# A helical minibinder against a Vibrio Knr4/Smi1-like protein

The surface that this binder covered on its target, a Knr4/Smi1-like domain-containing protein from Vibrio, spanned a helix, neighbouring strands and several loops rich in acidic residues. The 76-residue starting design met it mainly with its first and third helices. All structures and binding outcomes here came from computation, and none was measured.

Target sequence: MYDLFNSMIDSMVECTRKKKYTADEIASFEGRLGYELPETYREFLVKVGTFKHTDKEFGFVFELLNLESIEEWTESICKASGTLFPELLLVASTTSGEHFGFKATSKLLYVFDPECPVELWASEHLKEYGFKDWLAILLNTKFEEVW

Starting binder sequence: QELGKHEMILQARLLEVRREFREILPDGDSDDLEAFIEGLAEEYGEEYQEVLDLYRRWRRQRQHRRRRRRRRRGRR

Folding the sequences together gives this model.
Amino acid sequence: MYDLFNSMIDSMVECTRKKKYTADEIASFEGRLGYELPETYREFLVKVGTFKHTDKEFGFVFELLNLESIEEWTESICKASGTLFPELLLVASTTSGEHFGFKATSKLLYVFDPECPVELWASEHLKEYGFKDWLAILLNTKFEEVW
Amino acid sequence: QELGKHEMILQARLLEVRREFREILPDGDSDDLEAFIEGLAEEYGEEYQEVLDLYRRWRRQRQHRRRRRRRRRGRR
Repeated sequence: MYDLFNSMIDSMVECTRKKKYTADEIASFEGRLGYELPETYREFLVKVGTFKHTDKEFGFVFELLNLESIEEWTESICKASGTLFPELLLVASTTSGEHFGFKATSKLLYVFDPECPVELWASEHLKEYGFKDWLAILLNTKFEEVW
Repeated sequence: QELGKHEMILQARLLEVRREFREILPDGDSDDLEAFIEGLAEEYGEEYQEVLDLYRRWRRQRQHRRRRRRRRRGRR
């Protein structure tokens, strides 16, 4: 899967690579976070890294966020909503307002509705995926669908 | 079109505005929220105009993606 994903990103002008991580960088992030990231997400960060995809048709952007940005992004979203949701980790987002994240109590990736109040994200979401199942959607559709 | 720090600040502001809106009109829809943000932009100026532009982009891009998905499914 990762070799195919890397080949897809490298072949697409719509994709921009951002950062690949070492195991030590991820362990340092997990130490600050206070829990372990899902194994498949860690493997992806090491083997593929973060990236951005821009749809040619209407400028829609999907982005897998750098670890350095995730802490700020999650905190900012939770603070703005007046909600303390400390076990939420937002790892991807779009220019149409979708947010993608892990909850510390689950290995599933959740897709949150931009029209749903953040205080309800603890119990409500548009979709949930095993991380590799979600990667398969991106790979099979070449980012034409991001959930 | 890059997601950056300014985008994060605007998204956070939009979510704050939406929370306030829901206290006023709990059953309001997306059209009602957009009108609420329009009112804020008229009263307080450019900061809320940027929030309004962000929300309109969210709605526009979600609609385009839904139409594209329906066309692909309907072409079978």

Mutations refer to the binder, and each variant was compared with the parent sequence, the best design up to that point.

## His6Arg/Arg18Ile

The His6Arg/Arg18Ile variant was predicted to bind better and became the parent sequence. In helix 1, Arg18 had hydrogen-bonded to the backbone of target Pro114 and Cys116; isoleucine gave up those bonds but still lay against target Glu115. Position 6 had no stable contact in either form, while binder Glu2 gained hydrogen bonds to target Asn66 and Ser69. Neither mutation could be credited alone.

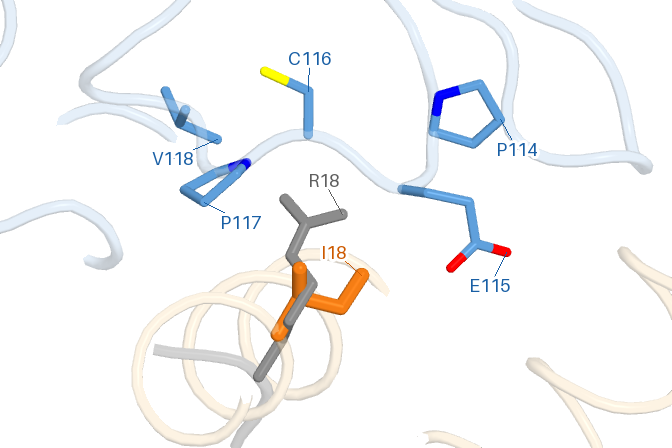
Arg18Ile beside target Pro114, Glu115 and Cys116, with the old side chain gray, the new one orange and target residues blue. Here and below, any dashes link polar atoms that lie close in one sampled model; the text counts only contacts that most of the models share.

## Gln11Trp/Glu16Ser/Arg62Lys/Arg68Tyr

Predicted binding deteriorated after Gln11Trp/Glu16Ser/Arg62Lys/Arg68Tyr. Tryptophan rested against target Trp73 and His99 but lacked glutamine's hydrogen bond to the histidine, and the short Ser16 lost contact with target Ala80. In helix 3, Lys62 still formed salt bridges, whereas Tyr68 gave up those to target Asp55 and Glu57. The lost polar contacts may have outweighed the aromatic packing.

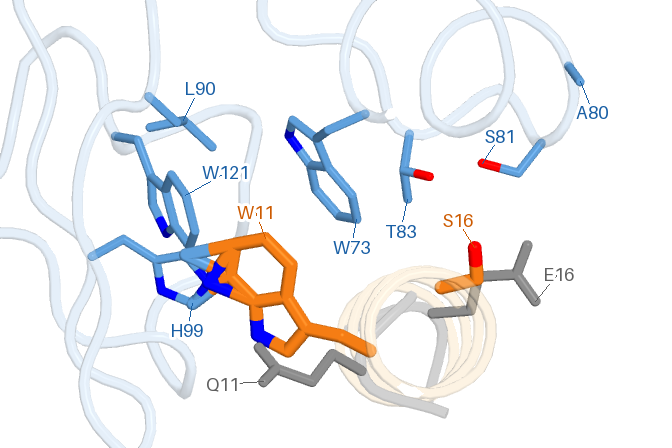
Gln11Trp and Glu16Ser near target Trp73, Ala80, Ser81 and His99.

## Glu7Gln/Ala12Pro/Arg19Met/Arg62Asn

According to the prediction, Glu7Gln/Ala12Pro/Arg19Met/Arg62Asn made the binder far worse at holding the target. No reliable placement emerged, so the new contacts were unknown. Arg19 had hydrogen-bonded to the backbone of target Ala80, and Arg62 had paired with target Glu115. Besides removing both arginines, the variant put a proline, which cannot donate a backbone hydrogen bond, inside helix 1 and may have distorted it.

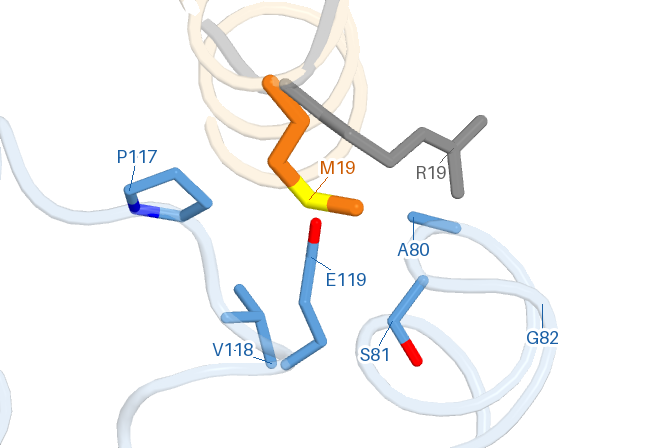
Arg19Met, laid onto the earlier design's pose, near target Ala80, Ser81 and Glu119.

## Gln1Arg/Glu7Val/Tyr55Arg/Trp58Ser

For Gln1Arg/Glu7Val/Tyr55Arg/Trp58Ser, the predicted outcome was a large loss of affinity. The binder shifted on the target. Trp58 had covered target Ser96, Gly97 and Pro114; serine retained only Ser96 of these and added a bond to the Thr95 backbone. Arg55 replaced tyrosine's hydrogen bond to target Glu115 with a salt bridge, while positions 1 and 7 remained marginal. Losing the broad indole ring was a plausible cause.

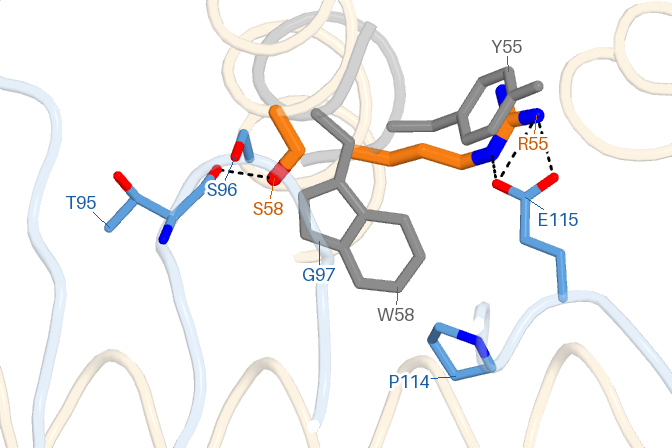
Trp58Ser and Tyr55Arg beside target Ser96, Gly97, Pro114 and Glu115.

## Lys5Gly/Glu7Asp/Arg22Glu/Arg72Ile

The Lys5Gly/Glu7Asp/Arg22Glu/Arg72Ile variant was dropped, with weaker predicted binding. Arg22 had formed a salt bridge with target Glu115, and Arg72 had paired with target Glu144 and Glu145. Their replacements still touched the target but could not complement those charges, which probably mattered. Positions 5 and 7 lost only faint contacts, though glycine may also have loosened helix 1.

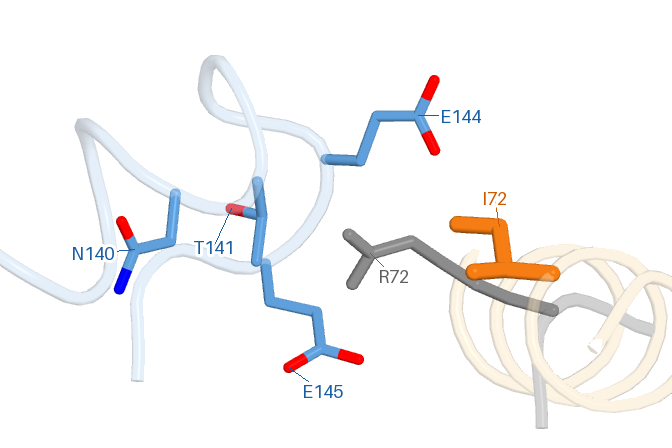
Arg72Ile beside target Glu144 and Glu145.

## Glu7Ile/Ile18Asp/Leu33Thr/Arg62Trp

Modelled binding fell sharply after Glu7Ile/Ile18Asp/Leu33Thr/Arg62Trp, and the complex could not be placed with confidence. In the parent sequence, Ile18, Leu33 and Arg62 had all approached target Glu115, while Glu7 only grazed target Trp73. Adding an aspartate and removing an arginine near that glutamate probably made the charges a poor match.

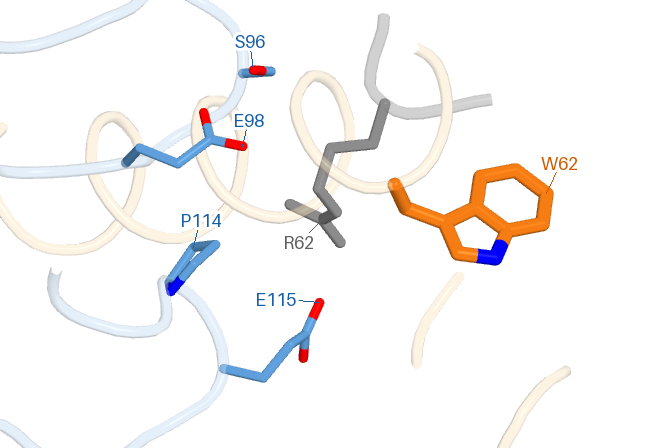
Arg62Trp, laid onto the earlier design's pose, near target Ser96, Glu98, Pro114 and Glu115.

## Lys5Arg/Arg57Gln/Arg65Gln

Lys5Arg/Arg57Gln/Arg65Gln was predicted to leave the binder about as good at holding the target, and the parent sequence stayed. Arg5 gained a salt bridge with target Glu72, and Gln57 preserved the hydrogen bond to the target Thr95 backbone. Gln65 stayed against target Phe60 but lost the links to Ser96 and Glu98. Gains and losses may have cancelled. Binder Glu2 also let go of target Asn66 and Ser69, suggesting that those contacts were dispensable.

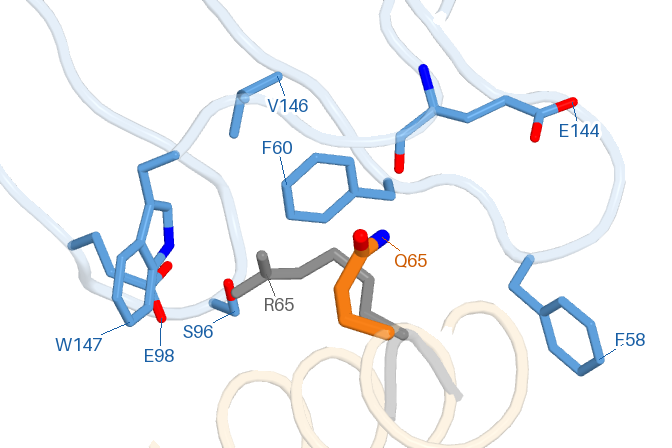
Arg65Gln near target Phe60, Ser96 and Glu98.

## Tyr55Ile/Arg62Glu/Arg73Leu

The predicted result of Tyr55Ile/Arg62Glu/Arg73Leu was a steep drop in affinity. Target Glu115 lost both its hydrogen bond from Tyr55 and its salt bridge from Arg62. Glu62 merely brushed target Ser96 and brought negative charge to an already acidic patch, a likely penalty. Arg73 had had only a faint contact with target Glu145 to lose.

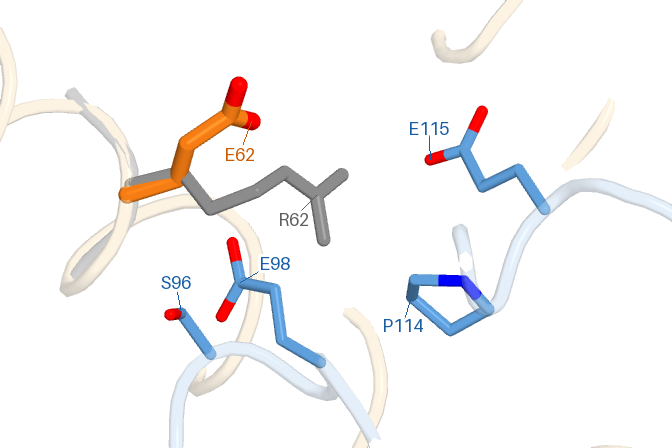
Arg62Glu near target Ser96, Glu98 and Glu115.

## Lys5Leu/Gln11Leu/Arg22Gly/Arg68Ile

The Lys5Leu/Gln11Leu/Arg22Gly/Arg68Ile variant was predicted to bind worse and was set aside. Leu11 touched target Trp73 and His99 without glutamine's hydrogen bond. Gly22 lost the salt bridge to target Glu115, Ile68 lost those to Asp55 and Glu57, and Leu5 made no lasting contact. These nonpolar replacements apparently offered too little in return.

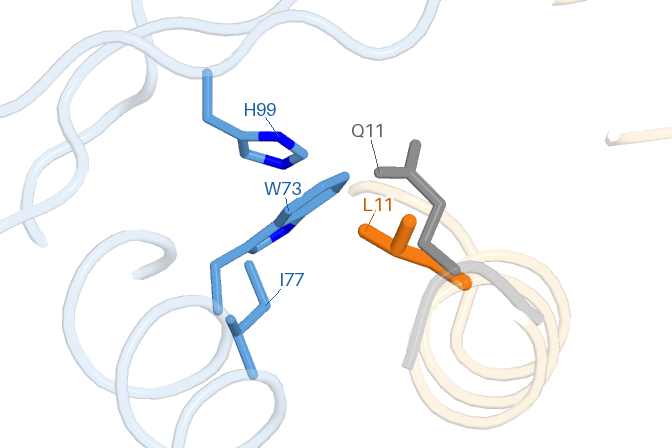
Gln11Leu beside target Trp73, Ile77 and His99.

## Gln11Lys/Arg22Ile/Arg68Pro

Computed binding weakened after Gln11Lys/Arg22Ile/Arg68Pro, and the binder changed position. Lys11 stayed against target Trp73 but did not bond to His99. Ile22 met target Trp121 in place of Glu115 and Pro117, while Pro68 left the interface and may have bent helix 3. The same three positions had again lost their polar contacts together, so their shares of the effect were unclear.

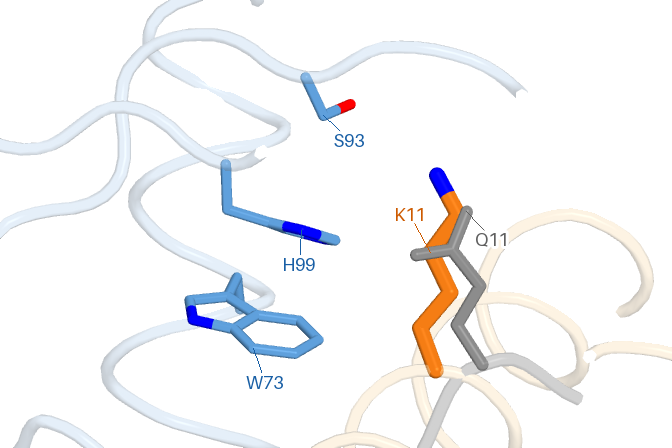
Gln11Lys near target Trp73, Ser93 and His99.

## Glu16Ile/Leu54Val/Arg68Lys

According to the prediction, Glu16Ile/Leu54Val/Arg68Lys made the binder better at holding the target, and it became the parent sequence. Ile16 kept the contact with target Ala80, where a hydrocarbon side chain plausibly suited the methyl group better than glutamate had. Position 54 remained out of contact, and binder Leu3 gained packing against target Glu63, Ser93 and Thr94. Lys68 lost the salt bridges to target Asp55 and Glu57, so this design did not depend on them.

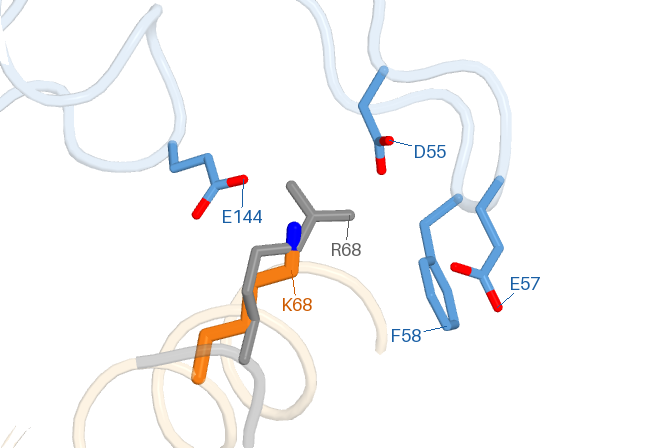
Arg68Lys near target Asp55, Glu57, Phe58 and Glu144.

## Glu7Lys/Arg62Met/His64Glu/Lys68Met

For Glu7Lys/Arg62Met/His64Glu/Lys68Met, the prediction was a large loss of affinity. Arg62 had paired with target Glu98, Asp113 and Glu115; methionine only rested against Ser96. Glu64 and Met68 both touched target Phe58, but helix 3 had become less positive along an acidic surface, a likely drawback. The binder shifted, and a new salt bridge from Lys7 to target Glu63 did not compensate.

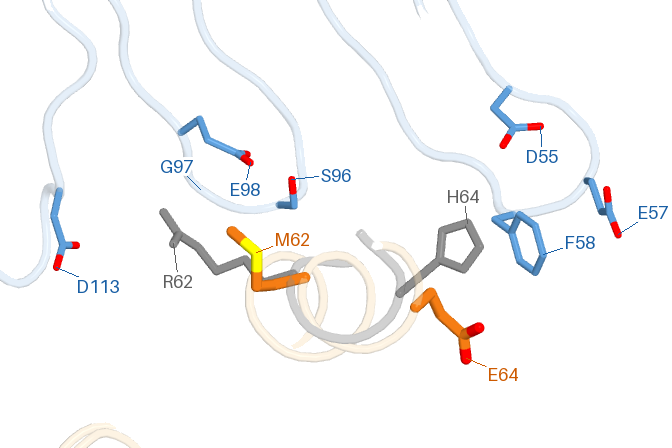
Arg62Met and His64Glu near target Phe58, Ser96, Glu98 and Asp113.

## Lys5Arg/Arg19Glu

The Lys5Arg/Arg19Glu variant was dropped for poorer predicted binding. Arg5 reproduced lysine's salt bridge with target Glu72, which pointed to position 19 as the likelier cause. Arg19 had bonded to the backbone of target Ala80 and lain against Ser81 and Leu84. Glutamate lost all of this and sat close to the like-charged target Glu119.

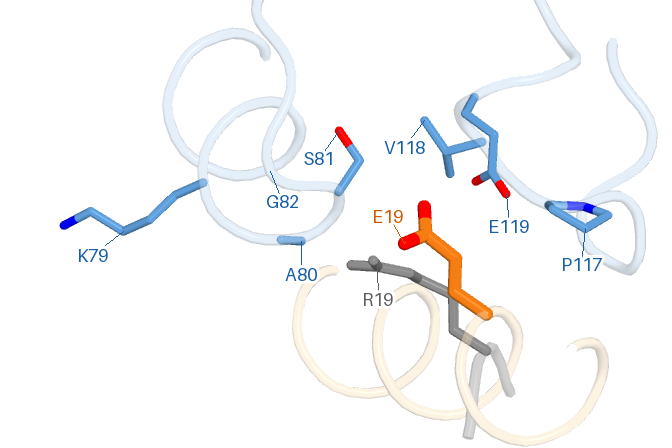
Arg19Glu near target Ala80, Ser81 and Glu119.

## Leu15Val/Arg62Glu/Arg71His

Predicted binding declined after Leu15Val/Arg62Glu/Arg71His. Val15 still sat against target Ile77 and Ala80, exchanging Phe112 for Ser81 and Val118, and position 71 stayed clear of the target. The more probable cause was Glu62, which forfeited arginine's salt bridges to target Glu98, Asp113 and Glu115 and its bond to the Ser96 backbone.

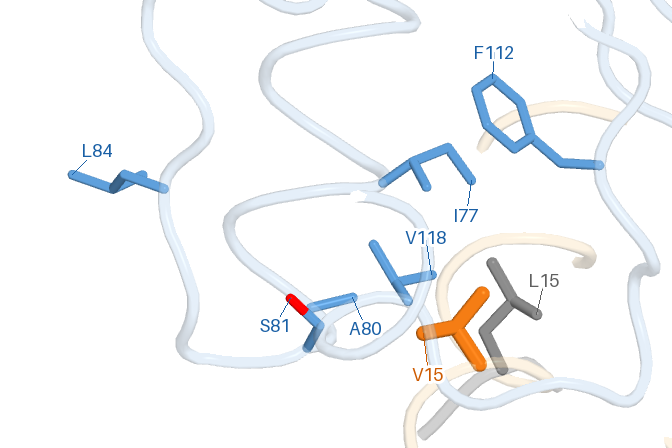
Leu15Val among target Ile77, Ala80, Ser81, Phe112 and Val118.

## Arg19Phe/His64Tyr

Arg19Phe/His64Tyr was predicted to make the binder much worse at holding the target. Phe19 reached target Phe85 and Val118 but could not keep arginine's hydrogen bond to the Ala80 backbone. Tyr64 retained the contact with target Phe58 and added a bond to Asp55, while binder Leu3 lost its hold on target Glu63. The result suggested that position 19 needed a hydrogen-bond donor more than nonpolar bulk.

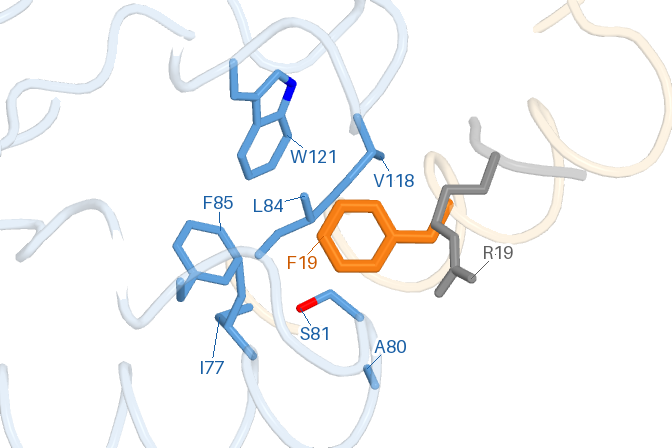
Arg19Phe near target Ala80, Phe85 and Val118.

## Ile18Arg/Phe36Tyr/Lys68Arg

The computed outcome of Ile18Arg/Phe36Tyr/Lys68Arg was a large loss of affinity. Yet Arg18 gained a salt bridge and a backbone bond with target Glu115, where isoleucine had by then had no stable contact, and Arg68 recovered target Asp55 and Glu57. Position 36, in helix 2, touched the target in neither form. The contacts did not explain the result, although tyrosine's hydroxyl might have disturbed the binder's own packing.

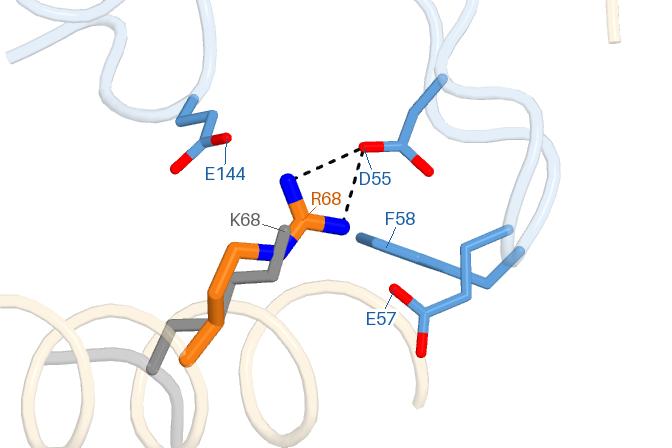
Lys68Arg near target Asp55, Glu57 and Phe58.

## Leu15Ile/Asp32Glu/Lys68Arg/Arg73His

The Leu15Ile/Asp32Glu/Lys68Arg/Arg73His variant was kept as the parent sequence, with stronger predicted binding. Ile15 held target Ile77 and Ala80 and traded Phe112 for Ser81 and Pro114, perhaps fitting this largely nonpolar patch better. Arg68 restored the salt bridges to target Asp55 and Glu57, while positions 32 and 73 made no lasting contact. Lys68Arg had also featured in the preceding variant, so those bridges alone did not ensure a gain.

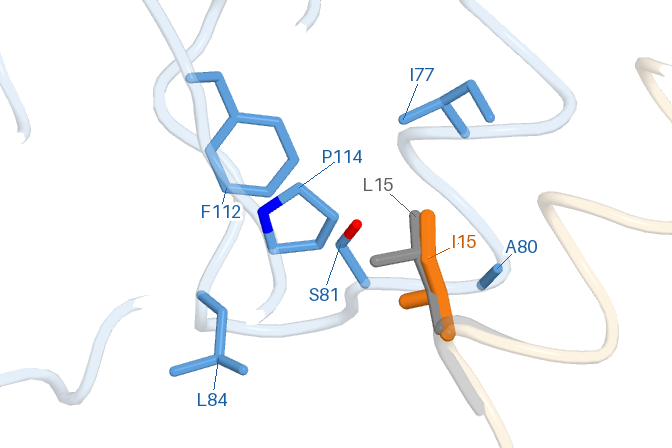
Leu15Ile among target Ile77, Ala80, Ser81, Phe112 and Pro114.

## Gln1Tyr/Glu7His/Arg65Val

Predicted binding deteriorated greatly after Gln1Tyr/Glu7His/Arg65Val. Val65 kept the contact with target Phe60 but lost the links to Ser96 and Glu98. Glutamine had been tolerated with the same losses, so valine's poor helix propensity or the other mutations may have mattered. Tyr1 lost glutamine's faint contacts, His7 settled against target Thr95, and nearby binder Leu3 came away from target Trp73, Ser93 and Thr94.

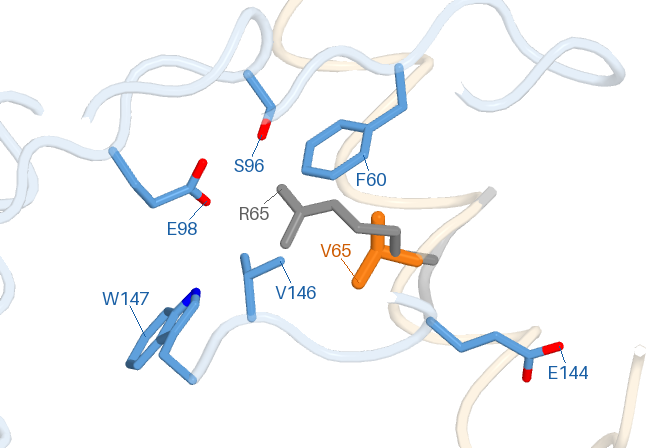
Arg65Val near target Phe60, Ser96 and Glu98.

## The final design

The best design overall carried His6Arg/Leu15Ile/Glu16Ile/Arg18Ile/Asp32Glu/Leu54Val/Arg73His, with Arg68 back as at the start. It was predicted to bind far better than the starting design, with a confidently modelled interface.

Final binder sequence: QELGKREMILQARLIIVIREFREILPDGDSDELEAFIEGLAEEYGEEYQEVLDVYRRWRRQRQHRRRRRRRRHGRR

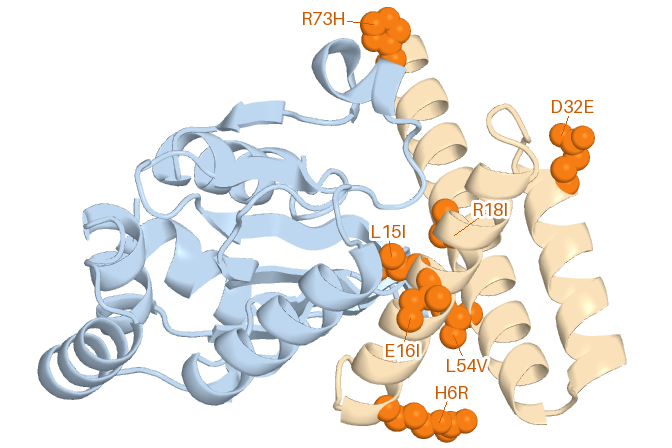
The final complex, with the target pale blue, the binder pale orange and side chains that differ from the start as orange spheres.

## What the predictions favored

Because mutations always came in groups, preferences at single positions remained inferences. At the binder's N-terminal end and along helix 1, the predictions favored nonpolar side chains: Leu3 and Met8 around target Trp73, Ile15 and Ile16 around target Ala80, and Ile18 beside target Glu115. Among them, Gln11 hydrogen-bonded to target His99, Arg19 to the Ala80 backbone and Arg22 to the Glu115 backbone. Every variant that replaced one of these three was predicted to bind worse.

On helix 3, the predictions favored aromatic Tyr55 at target Glu115 and Trp58 over Gly97 and Pro114, with positive charge facing the acidic patches. Arg62, paired with target Glu98, Asp113 and Glu115, had the strongest support, since no variant replacing it matched its parent sequence. Arg72 paired with target Glu144 and Glu145. Other sites allowed some latitude: lysine or arginine at 68, and glutamine or arginine at 57 and 65.

The predictions argued against acidic side chains at binder positions 18, 19, 22 and 62, proline or glycine within the contacting helices, and trading polar anchors for hydrophobic bulk. They also disfavored every variant that changed Glu7, for reasons its faint contacts left unexplained.